Client: A helix phenylalanine sits at the heart of this site on Pcc1, a transcription factor from land plants, and I have an 81-residue minibinder for it.

Target: MASTTPHDQPQWEFSCDMELDFGSEEHASIVYAALAVDKELQPDKVKRGMTVSDGKLSVHFEATEARFLRASFSAFVDVLTLATKTIEQFGQEMKL

Starting binder: QPPKIKLRISAKSKEELLSLVEFALERLSEGLGELVFSEEEIKEAASSIRGKRTAKITMRRLAKYYSSGELIKFLREIILQ

The two are predicted to dock like this:
Amino acid sequence: MASTTPHDQPQWEFSCDMELDFGSEEHASIVYAALAVDKELQPDKVKRGMTVSDGKLSVHFEATEARFLRASFSAFVDVLTLATKTIEQFGQEMKL
Amino acid sequence: QPPKIKLRISAKSKEELLSLVEFALERLSEGLGELVFSEEEIKEAASSIRGKRTAKITMRRLAKYYSSGELIKFLREIILQ
């Protein structure tokens, strides 16, 4: 065993931080709530954290492999897209 | 209107970093609409990625400056020097 290598295996070498500025605490909170119902099925491979503040949604991903980051990011964007379209639909109705 | 988005991606290699940035921008564009970048935002992204495995990208709705494809083209040129 060559024990001189400090850390043989990569761990959480993939990460993504994203900040979305909705300009509305209400809108950011609606999106947060939609995303919060998802549960991470592989917590030893990918982690996600989220906060809402000042009309902004902040999310952090980290993963052991690119494929897990891609999957988690894609699932996040799917829900984000739906929530955003829902908010736009209600906003149009309220302009009447 | 798409929200203003700040994105920071890190990967274990420059090739994987570029691939992940391209993936992220494509997915966001599909969901939130066309992403655009000012010249300043392009320069900041390019500066952040030079010699590193991290990209820092700010996106917003601007009238006509650069598309996501143009940003990736600039980043590719920098990374593959």

Consultant: That is target Phe73, which the binder's first helix covers while its first strand pairs with a target strand. All structures and binding effects here, however believable, are computed rather than measured. Residues belong to the binder unless we call them the target's.

Client: The first step is Arg8 to Pro with Ala24 to Gln. Arg8 makes a backbone hydrogen bond with target Asp17; Ala24 rests against target Phe73.

Consultant: Predicted binding is far weaker, and no reliable pose emerges. Proline could disturb the strand, or glutamine could crowd the helix contact. The start remains the current lead.

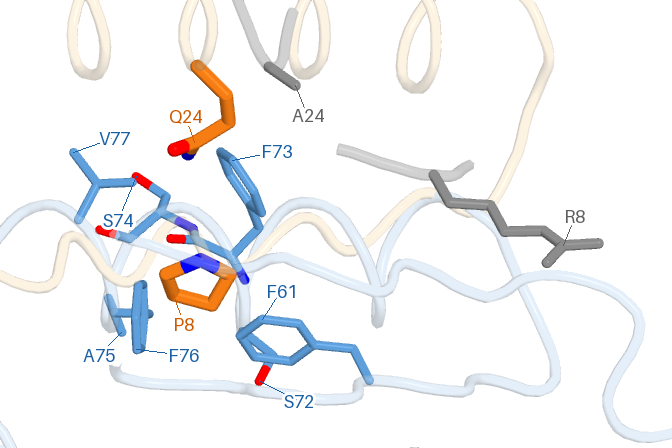
Arg8 to Pro and Ala24 to Gln overlaid on the earlier pose near target Phe73, with old side chains gray, new ones orange and target residues blue. Dashes in these pictures mark polar contacts in a single prediction; the text counts only contacts that most of the models share.

Client: What about Ser19 to Met with Leu32 to Lys, both in the helix? Ser19 hydrogen-bonds to target Arg70; Leu32 touches target Leu80 and Thr84.

Consultant: The pair underperforms in silico. Met19 lies against target Arg70, and Lys32 forms a salt bridge with target Glu88, which may not repay the lost leucine packing.

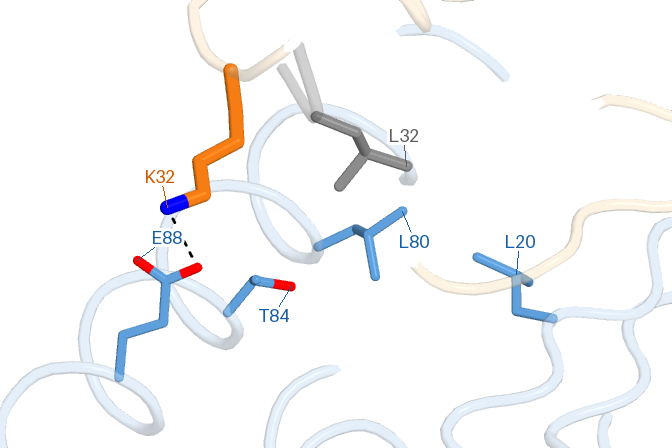
Leu32 to Lys, with target Leu80, Thr84 and Glu88.

Client: And Ser19 to Glu, again beside target Arg70, with Glu34 to Asp, in a loop without lasting target contact?

Consultant: Predicted binding is essentially unchanged. Neither new residue holds a contact, so the serine's hydrogen bond seems dispensable.

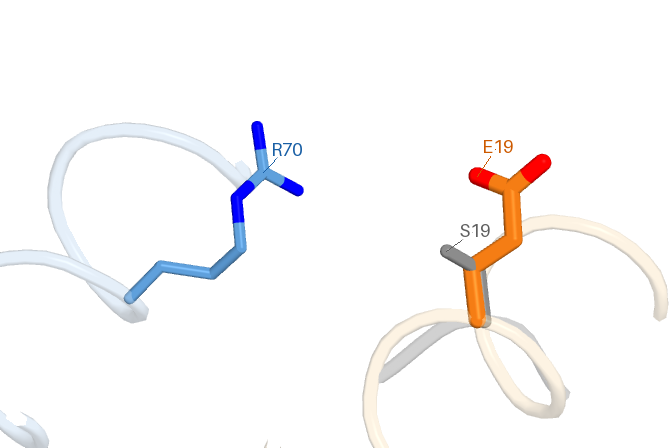
Ser19 to Glu, with target Arg70.

Client: Next is Leu7 to Ile with Gly31 to Ser. Strand residue Leu7 meets target Met18; helix residue Gly31 grazes target Thr81.

Consultant: It scores level with the current lead. Ser31 hydrogen-bonds to target Thr81, but Ile7 only brushes the target strand and Leu32 leaves target Thr84. Gains and losses may cancel.

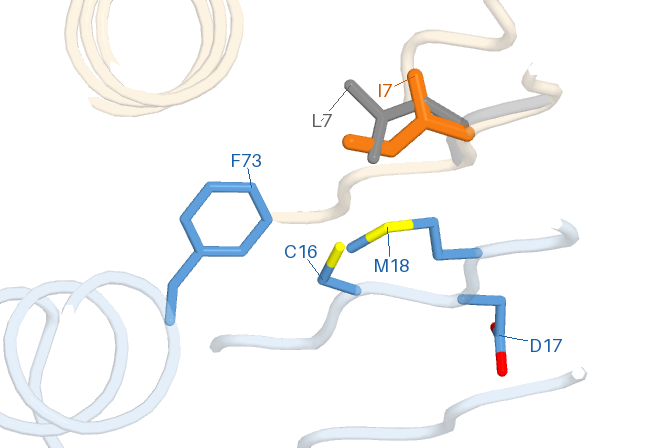
Leu7 to Ile, with target Cys16, Asp17 and Met18.

Client: How about Lys4 to Asp with Ala63 to Gly? Lys4 pairs backbones with target Asp21; loop residue Ala63 has no stable contact.

Consultant: Predicted binding is stronger, making this the current lead. Asp4 keeps the pairing, and Pro3 gains target Leu20. Since Asp4 also brings like charge near target Asp21, the contacts don't readily explain the gain.

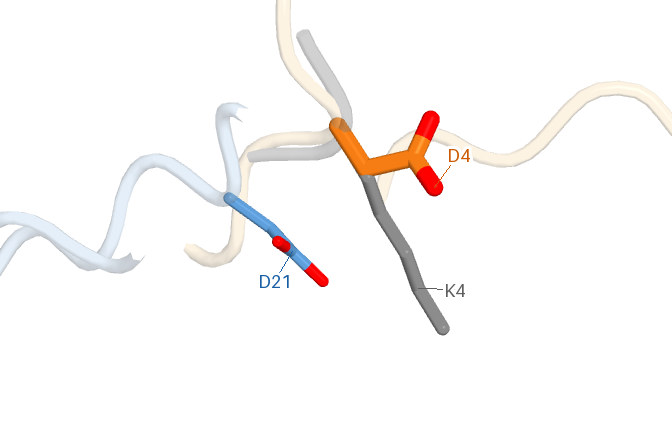
Lys4 to Asp, with target Asp21.

Client: Then Ala11 to His with Ser19 to Gln? Loop residue Ala11 sits against target Phe14, and Ser19 bonds to target Arg70.

Consultant: The predicted effect is negative. His11 still meets target Phe14, but Lys12 loses that ring, and Gln19 hardly reaches target Arg70. Histidine may be too bulky for this loop.

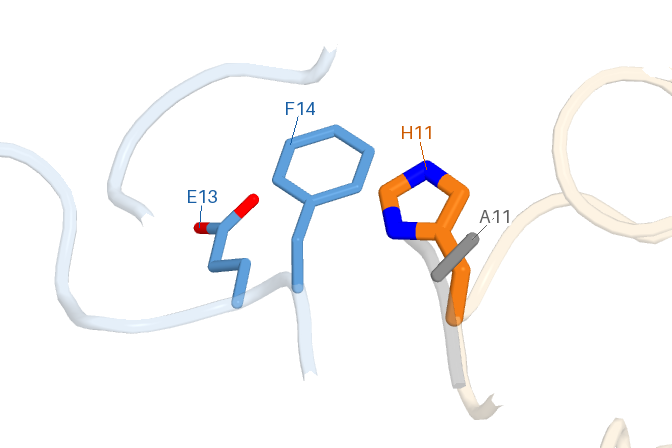
Ala11 to His, with target Glu13 and Phe14.

Client: What of Arg8 to Lys with Ser19 to Thr, where the originals bond to target Asp17 and Arg70 respectively?

Consultant: The predicted effect is neutral. Thr19 loses its contact, while Lys8 preserves the backbone bond, which presumably doesn't require arginine.

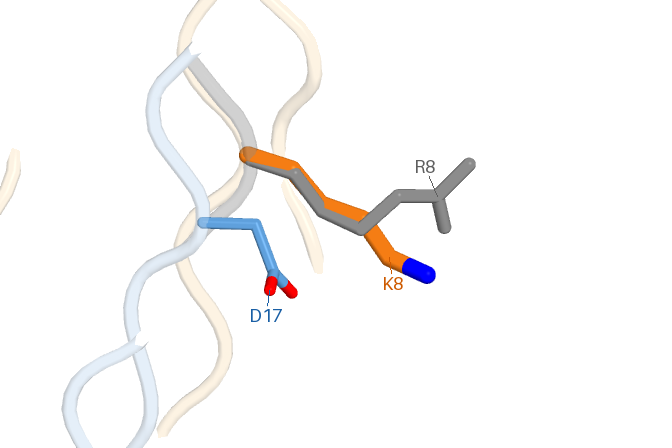
Arg8 to Lys, with target Asp17.

Client: Now Asp4 to Arg with Phe23 to Glu. Asp4 pairs with target Asp21; Phe23, in the helix, leans on target Arg70 and Phe73.

Consultant: They score about even with the current lead. Arg4 keeps the pairing. Glu23 gives up target Phe73 but forms a salt bridge with target Arg70, possibly compensating.

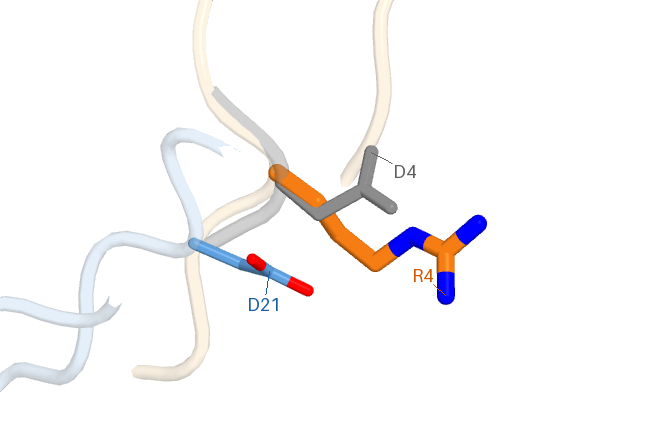
Asp4 to Arg, with target Asp21.

Client: In the loops, Pro3 to Asn with Lys12 to Ile? Pro3 touches target Leu20 and Phe22; Lys12 touches target Glu13 and Phe14.

Consultant: Predicted binding holds steady. Ile12 keeps both contacts and Asn3 pairs backbones with target Asp21, perhaps offsetting Arg27's lost bonds to target Ser74 and Asp78.

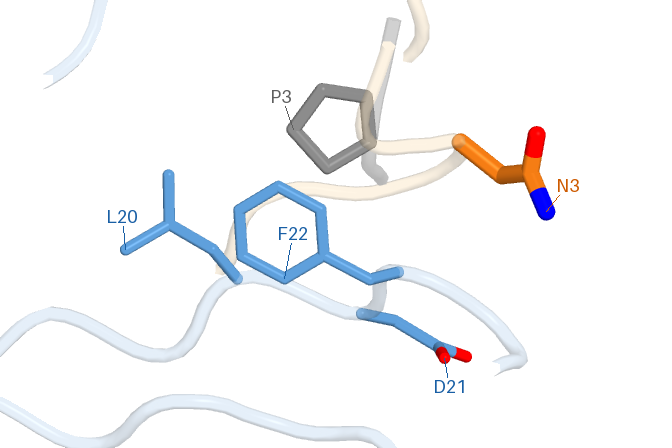
Pro3 to Asn, with target Leu20, Asp21 and Phe22.

Client: And Lys6 to Glu with Tyr65 to Gly? Lys6 shares a backbone bond with target Glu19; loop residue Tyr65 makes no persistent contact.

Consultant: This step outperforms in silico and becomes the current lead. Glu6 retains the bond despite like charge near target Glu19. The contacts offer no explanation, and neither substitution can be credited alone.

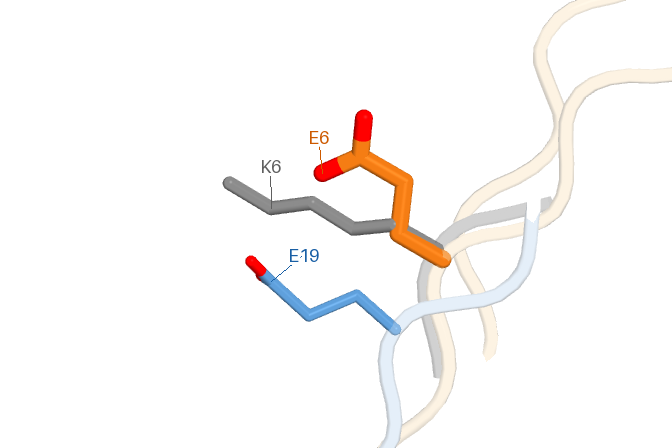
Lys6 to Glu, with target Glu19.

Client: Next, Gln1 to Ile with Leu28 to Met. Gln1's backbone bonds to target Glu88; helix residue Leu28 contacts target Phe73.

Consultant: Little changes in predicted binding. Met28 spans target Met18 and Phe73, but Ile5 loses the former and Phe23 the latter, suggesting packing is merely redistributed.

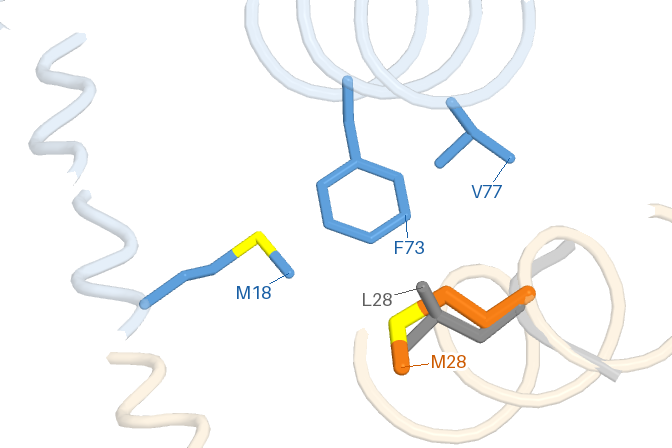
Leu28 to Met, with target Met18 and Phe73.

Client: What about Glu6 to Arg with Arg27 to Glu? Glu6 pairs with target Glu19. Arg27 lies across target Phe73, Ser74 and Val77, forming a salt bridge with target Asp78.

Consultant: It is roughly a tie in silico. Arg6 stays paired, and Glu27 keeps target Phe73 and Ser74 while facing like charge. The bridge appears nonessential, though relieving repulsion at position 6 could mask a cost.

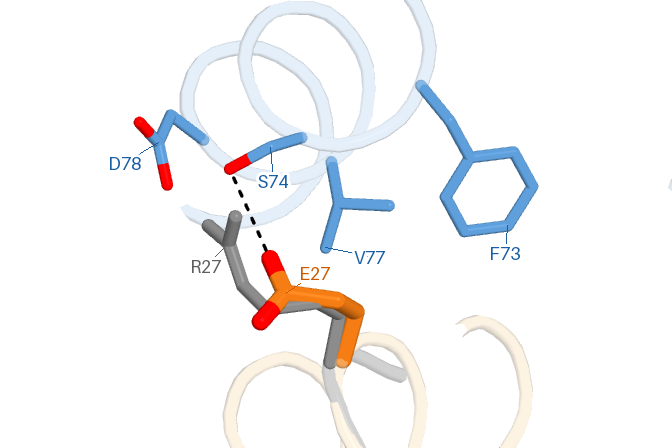
Arg27 to Glu, with target Phe73, Ser74 and Asp78.

Client: Suppose Arg27 to Asp, on that same patch, accompanies Ala11 to Arg, beside target Phe14?

Consultant: That scores far below the current lead, with no trustworthy pose to inspect. Arginine might overfill the loop, and aspartate is short and generally poor in helices.

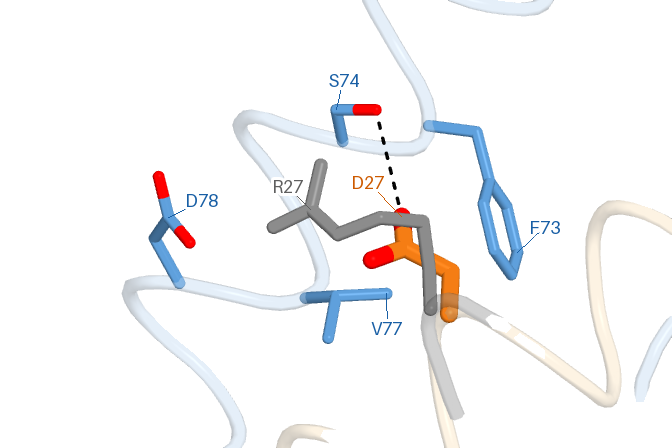
Arg27 to Asp, with target Phe73, Ser74 and Asp78.

Client: And Asp4 to Phe with Ala11 to Asn, whose present partners are target Asp21 and Phe14 respectively?

Consultant: Predicted binding is weaker. Both contacts survive, but Lys12 again loses target Phe14. That fits a preference for a small residue at 11, without isolating it.

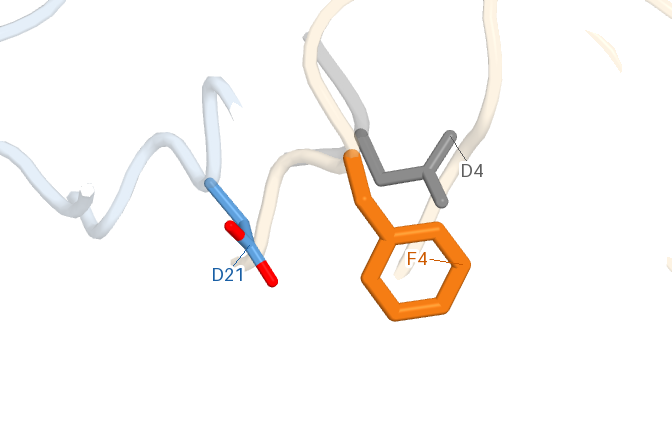
Asp4 to Phe, with target Asp21.

Client: Then Phe23 to Trp with Leu62 to Ala? Phe23 covers target Arg70 and Phe73; loop residue Leu62 has no regular target partner.

Consultant: The predicted effect is positive, and this becomes the current lead. Trp23 additionally reaches target Ser74. At the target's tail, Lys95 forms a salt bridge with binder Asp4, and Leu96 meets binder Ile5 and Arg61. The broader ring and tail contacts may both help, though the substitutions' shares are unknown.

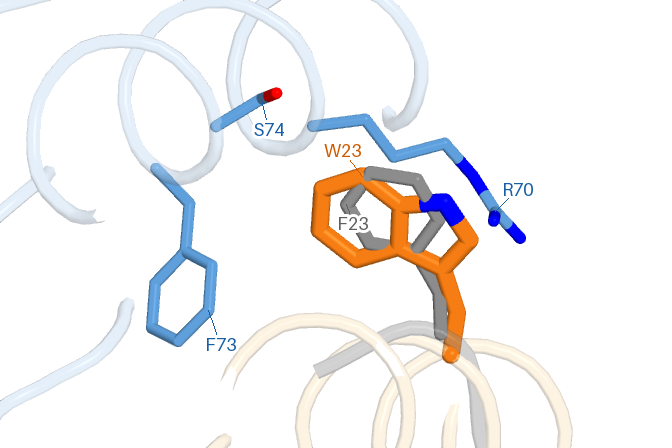
Phe23 to Trp, with target Arg70, Phe73 and Ser74.

Client: What about Leu7 to Ile with Arg8 to Pro? Leu7 rests on target Met18, and Arg8 pairs with target Asp17.

Consultant: The variant underperforms heavily in silico. Both contacts persist, but those three tail contacts vanish. Ile7 was tolerated earlier, so suspicion falls on proline, which lacks the backbone hydrogen that regular strand pairing uses.

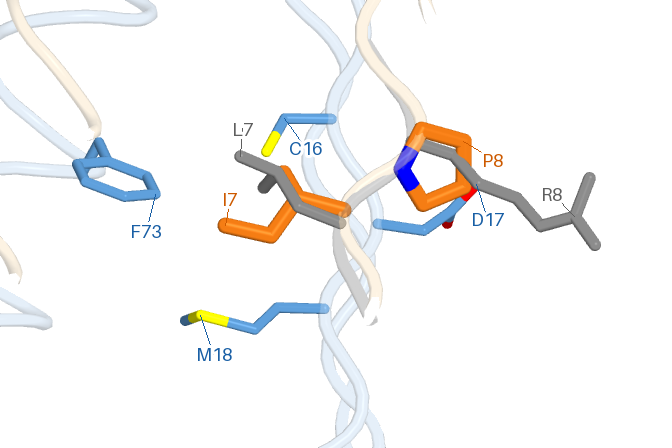
Leu7 to Ile and Arg8 to Pro, with target Asp17 and Met18.

Client: Now Glu16 to Gln with Arg61 to Gly. Helix residue Glu16 touches target Phe14; Arg61 reaches from a loop to hydrogen-bond with target Leu96's backbone.

Consultant: This scores below the current lead. Gln16 keeps its contact, but Gly61 has none, and Asp4 and Ile5 lose the target's tail. Arg61 plausibly helps hold that tail.

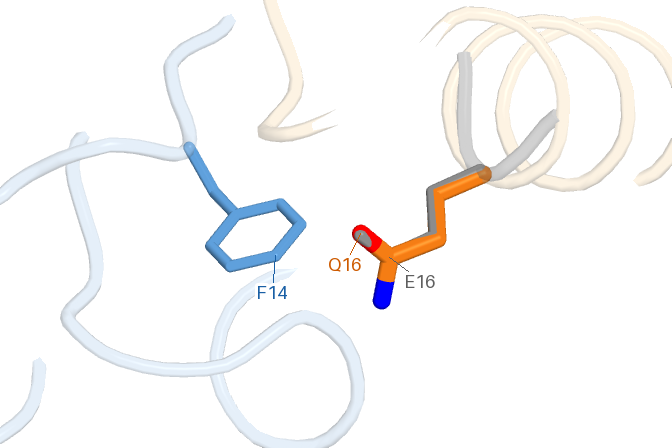
Glu16 to Gln, with target Phe14.

Client: How about Pro3 to Lys with Leu7 to Arg? Pro3 now skims target Asp21 and Lys95; Leu7 contacts target Met18.

Consultant: Predicted binding is much weaker, and the pose shifts. Lys3 makes little contact, while Arg7 lies among target Cys16, Met18 and Phe73, a nonpolar patch where burying charge is probably costly.

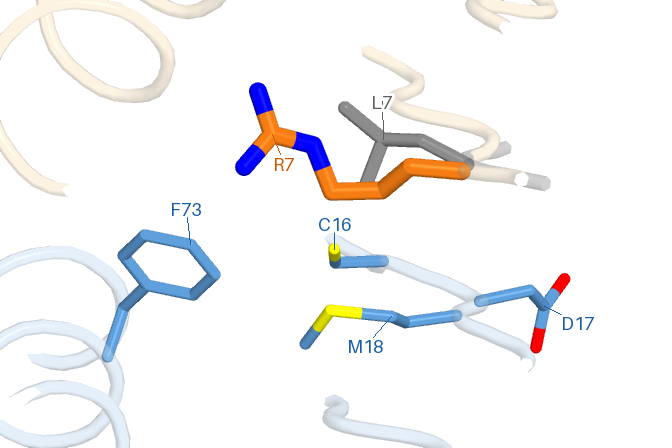
Leu7 to Arg, with target Cys16, Met18 and Phe73.

Client: And Asp4 to Arg with Gly31 to Thr? Asp4 pairs with target Asp21 and bridges to target Lys95; Gly31 just reaches target Thr81.

Consultant: Here the predicted effect is negative. Arg4 loses the bridge, which was absent when arginine was tolerated before. Thr31 settles against target Thr81, but Leu32 loses target Leu80. Either loss could matter.

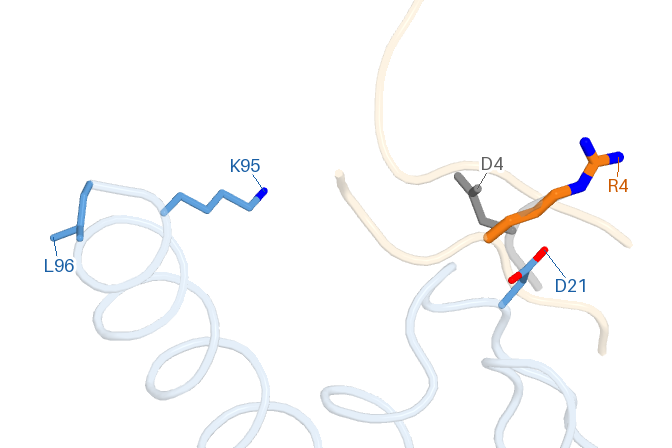
Asp4 to Arg, with target Asp21, Lys95 and Leu96.

Client: Which design ranks best overall?

Consultant: The one carrying Lys4 to Asp, Ala63 to Gly, Lys6 to Glu, Tyr65 to Gly, Phe23 to Trp and Leu62 to Ala. It scores far above the start, with a confidently modelled interface.

Final binder: QPPDIELRISAKSKEELLSLVEWALERLSEGLGELVFSEEEIKEAASSIRGKRTAKITMRRAGKGYSSGELIKFLREIILQ

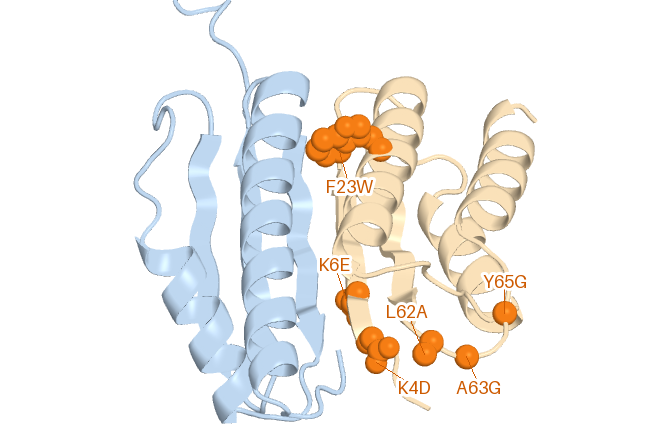
The final complex, with the target pale blue, the binder pale orange and side chains differing from the start as orange spheres.

Client: So what does this target want?

Consultant: The predictions favor a strand whose positions 4, 6, 8 and 10 pair backbones with the target, while nonpolar Ile5, Leu7 and Ile9 cover target Leu20, Met18 and Cys16. They favor small Ala11 beside target Phe14, and a hydrophobic helix face of Leu20, Trp23, Ala24, Leu28 and Leu32 running past target Phe73. Acidic Asp4 and long, polar Arg61 appear to secure the target's tail, whereas Ser19's hydrogen bond looks optional. Although every step paired substitutions, the predictions argue against proline at 8, buried charge at 7 and larger residues at 11, and more tentatively against glutamine at 24, aspartate at 27 and lysine at 32.